The starting design is an antibody Fv set against a VapC family toxin from a type II toxin-antitoxin system of Synechococcus elongatus. Nothing here is measured: the structures and all effects on binding are a model's predictions.

Target: MIQLLIDTHILVWYLQADHHLDAKTAELLEDTRYDLNVSIVSIWEMAIKSGLGKLSLTIEFKDLKDLLGRLSIAVLPVEFEDIHEYLNLPFFNDHRDPFDRMLIAQSMRRSLRIVSNDSSFDLYNVDRIWI

Starting design: VH: EVQLQQSGAELVKPGASVKLSCKASGYLGLKASYHWVKQRPGRGLEWIGRISTIFGGTKYNLKFKSKATLTVDKPSSTAYMQLSSLTSEDSAVYYCARIEKKNSENYFYWGQGTTLTVSS VL: QAVVTQESALTTSPGETVTLTCRSSTGAIGEGQIVNWVQEKPRHLFTGLIGGTTDRNPGVPARFSGSLIGNKAALTITGAQTEDEAIYFCALETPTSMVFGGGTKLTVL

Predicted structure:
Amino acid sequence: MIQLLIDTHILVWYLQADHHLDAKTAELLEDTRYDLNVSIVSIWEMAIKSGLGKLSLTIEFKDLKDLLGRLSIAVLPVEFEDIHEYLNLPFFNDHRDPFDRMLIAQSMRRSLRIVSNDSSFDLYNVDRIWI
Amino acid sequence: EVQLQQSGAELVKPGASVKLSCKASGYLGLKASYHWVKQRPGRGLEWIGRISTIFGGTKYNLKFKSKATLTVDKPSSTAYMQLSSLTSEDSAVYYCARIEKKNSENYFYWGQGTTLTVSS
Amino acid sequence: QAVVTQESALTTSPGETVTLTCRSSTGAIGEGQIVNWVQEKPRHLFTGLIGGTTDRNPGVPARFSGSLIGNKAALTITGAQTEDEAIYFCALETPTSMVFGGGTKLTVL
């Protein structure tokens, strides 16, 4: 199976069936040929933003783990080797969000394709998918 | 365990329409699609089309594109197929199948079938 | 549209291992394609066996396994039983379609 890593914004839109998620990306995420993954750091980012009032979730956070399982989305832990890859990431012109940098590190170390509309990921030679 | 319950047998006149249902029960995955399949004696299995459960996206076999309309009701976990402008060629057993991906496993469930008879 | 080909009939004995195959006219069955397997017993009793090419449905006996062998999909029954006498269909699933094979009649003597 082709392994995909989805970023935090894509995850939120998918969980909430948000129509900002265009039809072709929705078809990609529903396609059983792909195994979907999300980083635990994306779950942490959601918790931080929700606690700060910057993210409104339509689901209870306590139900998220079951919902991810029913959507067949695996949660990837942060391993020491992911942190090592993160440490070696170059800094480009802007200071990068530490959550995005961990997604990049995990994508590179684990050979995952990233589903994201953020073209800044292309600076890192990751395999980014956006339709 | 997931189970699919299809609506009962139908006897209809040529030219009419019919709407068949397929209700899923059990601990359902949310990443799923319903497939509709036609079986006539000696003719094997013909795929009609499918509908995805999250966003309702459809794909149709071109042979059936003007014959069948697929819908899904997410709250009741029920898929529907409407067949229009019925003829004797539409007399068959119709199955729904549910393909779902849950915890990285892909499962392939079948309903018991609905017999449609179009009387001339 | 692809044509999906299966053996028309196979005969095995109780306790033997038998492999049913599923071939696509468009080439090797590979990444981006899924083969599902369903069993038909008399009076149109259909039971889904394998989804996602390899994933056994809950409650299906462990003697049933799905795989890719060369350029084909395969359903292997390890230690066939008399109750496995049935017709077995494969279904080739793509993003836009599903195509059924003609079915393999398995006889267990």
């Amino acid at each position: 199976m082709i392994q995909l890593l989805i970023d935090t914004h894509i995850l939120v839109w998918y969980l909430q069936a948000d129509h900002h998620l265009d039809a072709k990306t929705a078809e990609l995420l529903e396609d059983t040929r792909y195994d979907l993954n999300v980083s635990i750091v994306s779950i942490w980012e959601m918790a931080i933003k929700s606690g700060l009032g910057k993210l409104s979730l339509t689901i209870e956070f306590k139900d998220l783990k079951d919902l991810l399982g029913r959507l067949s989305i695996a949660v990837l832990p942060v391993e020491f080797e992911d942190i090592h890859e993160y440490l070696n990431l170059p800094f480009f012109n802007d200071h990068r969000d530490p959550f995005d940098r961990m997604l990049i590190a995990q994508s590179m170390r684990r050979s995952l394709r990233i589903v994201s509309n953020d073209s800044s990921f292309d600076l890192y030679n990751v395999d980014r998918i956006w339709i | 365990e997931v189970q699919l319950q299809q609506s009962g047998a139908e006897l209809v006149k040529p030219g009419a329409s019919v709407k068949l249902s397929c209700k899923a029960s059990g601990y359902l995955g949310l990443k799923a699609s319903y497939h509709w399949v036609k079986q006539r004696p000696g003719r094997g299995l013909e795929w009609i089309g499918r509908i995805s459960t999250i966003f309702g996206g459809t794909k149709y076999n071109l042979k059936f594109k003007s014959k069948a309309t697929l819908t899904v009701d997410k709250p009741s976990s029920t898929a529907y197929m409407q067949l229009s402008s019925l003829t004797s060629e539409d007399s068959a057993v119709y199955y729904c199948a549910r393909i779902e991906k849950k915890n990285s496993e892909n499962y392939f469930y079948w309903g018991q079938g609905t017999t449609l008879t179009v009387s001339s | 549209q692809a044509v999906v080909t299966q053996e028309s009939a196979l005969t095995t004995s109780p306790g033997e291992t038998v492999t049913l195959t599923c071939r696509s006219s468009t080439g090797a069955i590979g990444e981006g394609q899924i083969v599902n397997w369903v069993q038909e017993k008399p009076r149109h009793l259909f039971t889904g066996l394998i989804g996602g090419t390899t994933d056994r449905n809950p409650g299906v006996p462990a003697r049933f396994s799905g795989s890719l062998i060369g350029n084909k999909a395969a359903l292997t029954i390890t230690g066939a039983q008399t109750e496995d006498e049935a017709i077995y269909f494969c279904a080739l699933e793509t993003p836009t379609s599903m195509v059924f094979g003609g079915g393999t009649k398995l006889t267990v003597l």

Numbering runs sequentially along each chain. Heavy-chain Ile54 and Phe55 cover the target around Tyr14 and Glu30, while heavy-chain Leu30 rests against target Arg70 and Leu71. Heavy-chain Lys59 and Lys101 form salt bridges with target Glu27 and Asp35, respectively. The light chain meets the target at Ile2 and Arg33.

## Step 1

What happens on changing heavy-chain Lys31 to Arg and light-chain Gly32 to Asp?

Result: Predicted affinity rises, and this becomes the parent, the design that further changes build on. Lys31 hydrogen-bonds to the target backbone at Leu29. Arginine also reaches the backbone of target Asp31, Tyr34 and Ser72, and lies against Leu36 and Leu71 instead of Glu30. Its broad guanidinium group probably suits these carbonyls, though light-chain Asp32 may contribute through a new backbone hydrogen bond to target Arg33.

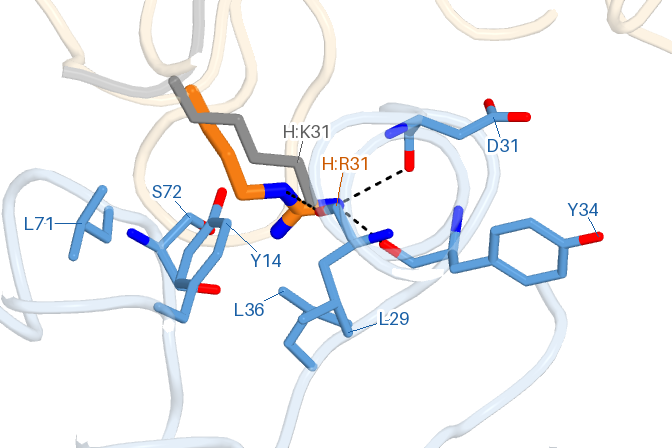
Heavy-chain Lys31 (old side chain, gray) to Arg (new, orange), with target residues in blue, including Leu29, Asp31, Tyr34 and Ser72. The close-ups each come from a single predicted structure, whose polar contacts are dashed; the text goes by what most predictions agree on, which may be fewer bonds.

## Step 2

How does the design fare with heavy-chain Tyr27 to His and Ile54 to Leu?

Result: Predicted affinity is about level, so the parent stays. Leucine reproduces isoleucine's contacts with target Tyr14 and Glu30, suggesting either aliphatic shape fits. Histidine gives up tyrosine's contact with target Arg70, and heavy-chain Leu28 loses its backbone hydrogen bond there, at no evident net cost.

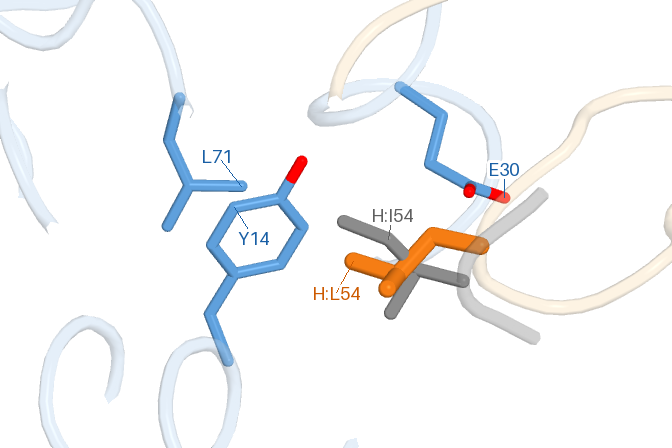
Heavy-chain Ile54 to Leu, beside target Tyr14, Glu30 and Leu71.

## Step 3

What if heavy-chain Ile54 to Leu comes with heavy-chain Arg31 to Gly?

Result: This is expected to be a weaker binder and is dropped. Glycine has no side chain to replace arginine's hydrogen bonds or its contact with target Leu36. Since Leu54 keeps its contacts and was tolerated in step 2, the missing arginine is the likelier cause.

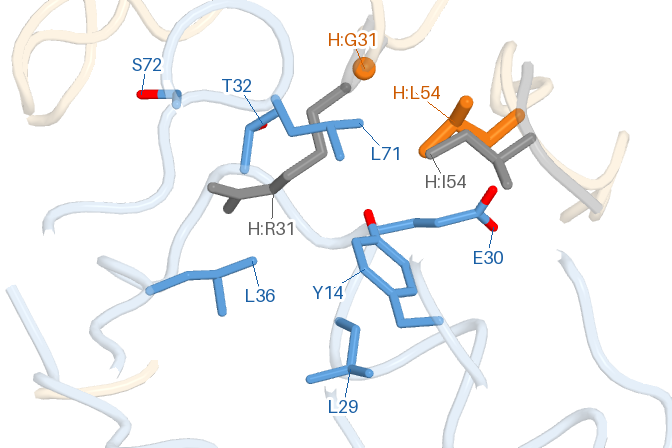
Heavy-chain Arg31 to Gly and Ile54 to Leu, near target Tyr14, Leu29, Glu30 and Leu71.

## Step 4

What comes of heavy-chain Leu30 to Ala and Ser52 to Pro?

Result: The pair is predicted to destabilize the complex, and the parent stands. Ala30 still meets target Arg70 and Leu71, and Pro52 still meets target Glu30, so the contacts do not explain the decline. Alanine may bury less surface, or proline may strain its loop.

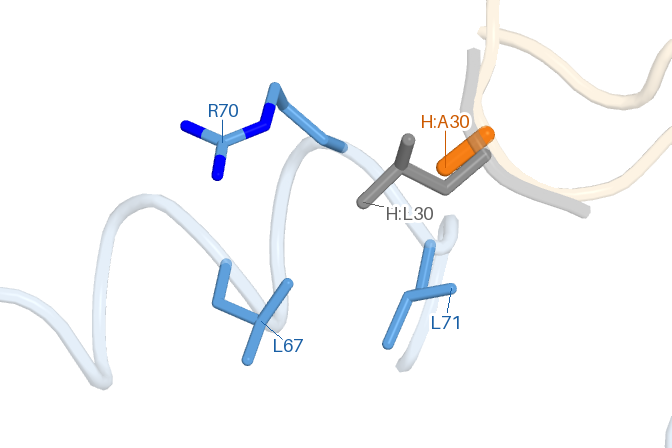
Heavy-chain Leu30 to Ala, facing target Leu67, Arg70 and Leu71.

## Step 5

How do heavy-chain Arg31 to Gln and Arg50 to Gly affect the complex?

Result: Predicted affinity falls, and neither change is kept. Of Arg31's hydrogen bonds, the shorter, neutral glutamine retains only that to target Leu29. Target Glu27 also loses its salt bridges with heavy-chain Arg50 and Lys59. Either loss could account for the fall.

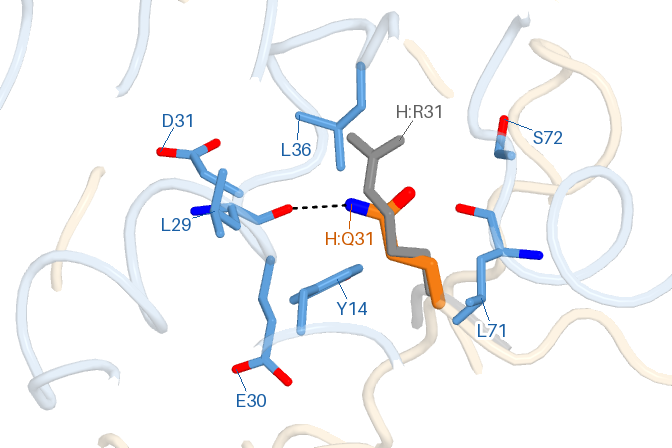
Heavy-chain Arg31 to Gln, among target Leu29, Asp31, Leu36 and Leu71.

## Step 6

What about heavy-chain Phe55 to Tyr with light-chain Asp32 to Gly?

Result: The design is expected to bind about as well as the parent, which stays. Tyrosine covers the same largely nonpolar patch and adds hydrogen bonds to the backbone of target Trp13 and Asp18, perhaps only repaying the cost of taking its hydroxyl out of water. Light-chain Gly32 keeps the backbone bond to target Arg33, so that bond does not require aspartate.

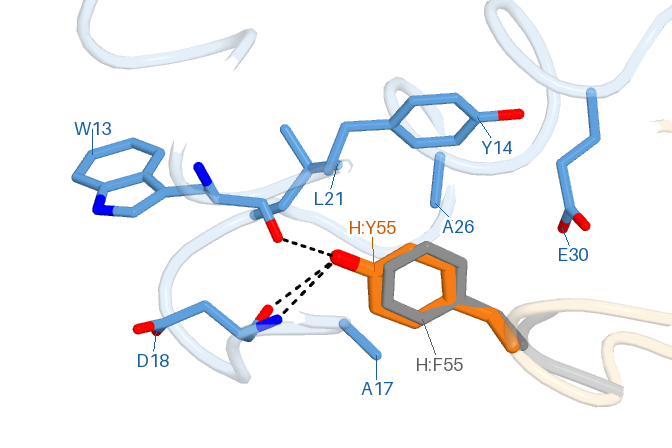
Heavy-chain Phe55 to Tyr, with target Trp13, Tyr14, Asp18 and Leu21.

## Step 7

Where do heavy-chain Tyr27 to Arg and Asn106 to Ser leave the design?

Result: Predicted affinity hardly moves, and the parent is retained. Arg27 makes no lasting contact where tyrosine touched target Arg70. Serine only grazes target Thr32, losing asparagine's hydrogen bond to its backbone. These contacts may be minor, or offset by a new one between light-chain Asp32 and target Ile2.

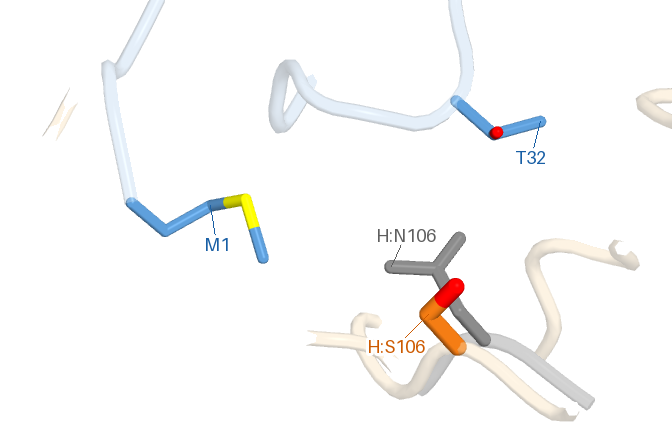
Heavy-chain Asn106 to Ser, near target Met1 and Thr32.

## Step 8

What follows from heavy-chain Leu30 to Asn and Lys101 to Glu?

Result: This is a far poorer predicted binder and is discarded. The model cannot place it on the target with confidence, so only the old contacts offer clues. Glutamate would put a negative charge where lysine paired with target Asp35, and asparagine a polar group against target Leu71. Either or both may be responsible.

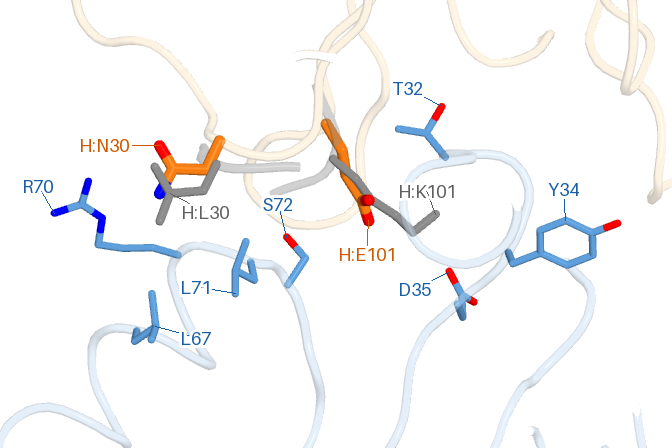
Heavy-chain Lys101 to Glu and Leu30 to Asn, with target Thr32, Asp35, Arg70 and Leu71.

## Step 9

What do light-chain Ile34 to Leu and Pro95 to Glu do?

Result: Together they are expected to help, and both enter the parent. Leucine stays against target Arg33 and also reaches Met1, possibly because it branches farther from the backbone. Glu95 only brushes target Asp31 and Arg33, whereas proline rested on Arg33. The added nonpolar contact is a plausible cause, but neither change is tested alone.

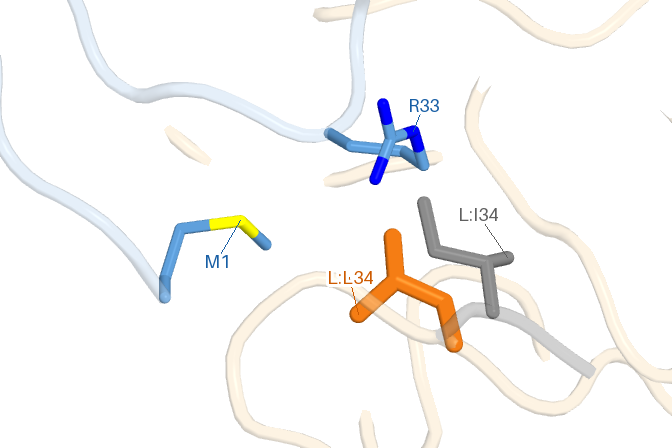
Light-chain Ile34 to Leu, beside target Met1 and Arg33.

## Step 10

What is the effect of heavy-chain Ser52 to Ala, Gly57 to Pro and Ser104 to Thr?

Result: The combination is predicted to stabilize the complex and becomes the parent. Alanine keeps the contact with target Glu30, and proline settles against target Glu27 and Glu30, where glycine had no lasting contact. Threonine trades a backbone hydrogen bond to target Ser72 for contact with Asp35. Target Ser72 now bonds to the backbones of heavy-chain Lys101 and Asn103, and loses its bond with heavy-chain Arg31. Added packing and a stiffer loop may both contribute.

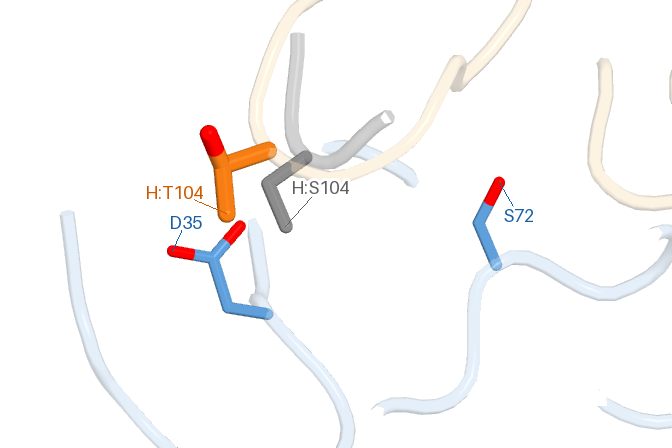
Heavy-chain Ser104 to Thr, with target Asp35 and Ser72.

## Step 11

How does the complex respond to heavy-chain Ile54 to Tyr and Lys59 to Phe, plus light-chain Gln33 to Trp?

Result: These changes are expected to hurt and are left behind. Tyrosine reaches target Leu15, but heavy-chain positions 54, 55 and 57 all lose contact with target Glu30. Phe59 touches target Glu27 without replacing lysine's salt bridge, and the tryptophan finds no stable partner. The added bulk may push the heavy-chain loop off this acidic helix.

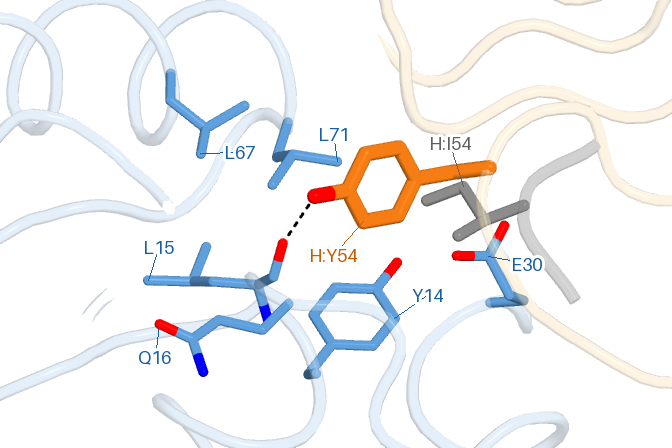
Heavy-chain Ile54 to Tyr, near target Tyr14, Leu15, Glu30 and Leu71.

## Step 12

What happens with heavy-chain Ala52 to Ser and Asn103 to Gly?

Result: Predicted binding is much the same, so the parent remains. Serine touches target Glu30 as alanine does. Heavy-chain position 103 bonds to target Ser72 through its backbone, which glycine also supplies. Heavy-chain Lys101 loses a hydrogen bond to target Tyr34 without apparent penalty.

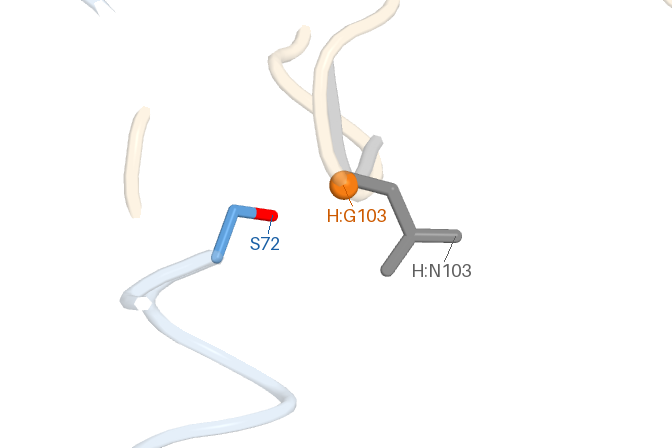
Heavy-chain Asn103 to Gly, beside target Ser72.

## Step 13

And if light-chain Thr94 to Ser joins heavy-chain Ala52 to Ser and Asn103 to Gly?

Result: No clear shift in affinity is predicted, and none is adopted. The changed heavy-chain residues keep their contacts, while light-chain position 94 only skims target Arg33 with either side chain. A salt bridge from heavy-chain Arg50 to target Glu27 appears without an evident gain.

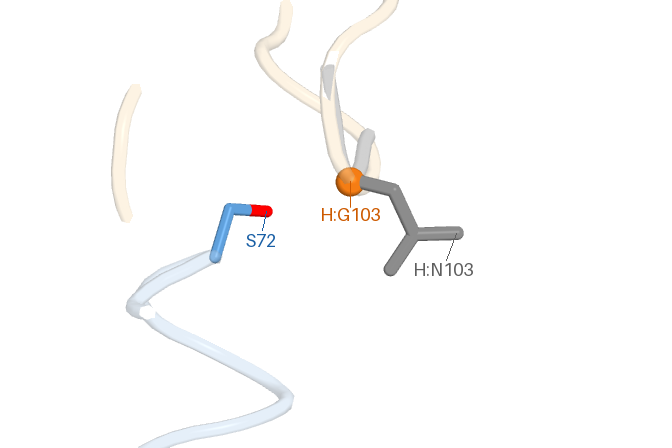
Heavy-chain Asn103 to Gly, shown with target Ser72.

## Step 14

What does heavy-chain Lys102 to Val do alongside heavy-chain Asn103 to Gly?

Result: This is a comparable predicted binder, and the parent is unchanged. Lysine and valine alike make only glancing contact with target Ser72, and glycine preserves the backbone bond to it. Neither position seems to depend much on its side chain.

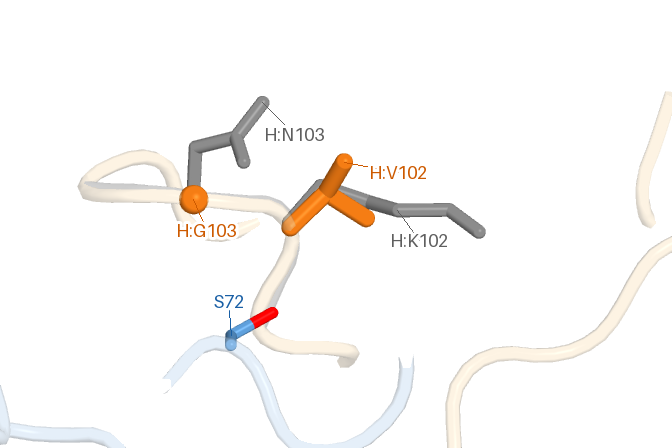
Heavy-chain Asn103 to Gly and Lys102 to Val, near target Ser72.

## Which design comes out ahead?

The best is the step 10 design, carrying heavy-chain Arg31, Ala52, Pro57 and Thr104 with light-chain Asp32, Leu34 and Glu95. It is expected to be a much stronger binder than the start, although confidence in its modelled interface is moderate.

Final design: VH: EVQLQQSGAELVKPGASVKLSCKASGYLGLRASYHWVKQRPGRGLEWIGRIATIFGPTKYNLKFKSKATLTVDKPSSTAYMQLSSLTSEDSAVYYCARIEKKNTENYFYWGQGTTLTVSS VL: QAVVTQESALTTSPGETVTLTCRSSTGAIGEDQLVNWVQEKPRHLFTGLIGGTTDRNPGVPARFSGSLIGNKAALTITGAQTEDEAIYFCALETETSMVFGGGTKLTVL

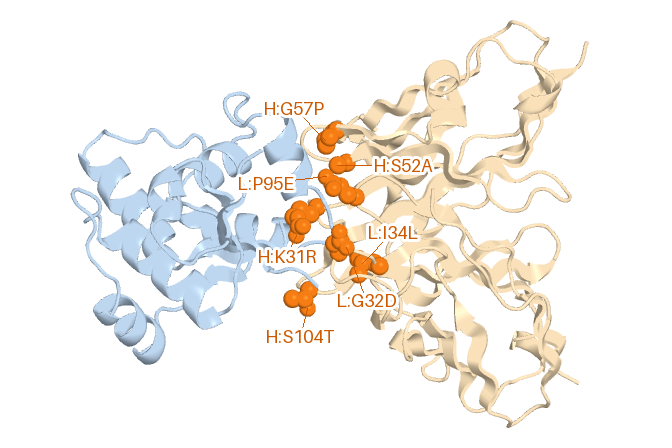
The final complex, with the target pale blue, the binder pale orange and side chains that differ from the start as orange spheres.

## What does this target want from a binder?

The predictions favor arginine at heavy-chain 31, long enough to bond with the target backbone at Leu29, Asp31 and Tyr34. They also favor positive charges at heavy-chain 59 and 101, facing target Glu27 and Asp35. Because changes came in groups, these preferences are inferences.

Nonpolar packing supplies much of the rest: heavy-chain leucine at 30 against target Leu71, an aliphatic residue at 54 and an aromatic at 55 over target Tyr14, and a small residue at 52 with proline at 57 beside target Glu30. Light-chain Leu34 extends the interface to target Met1. Heavy-chain 27, 102, 103 and 106 and light-chain 32 and 94 appear more tolerant.

The predictions argue against shortening heavy-chain Arg31, giving heavy-chain 30 a small or polar side chain, reversing the charge at heavy-chain 101, or placing bulky aromatics at heavy-chain 54 and 59 together.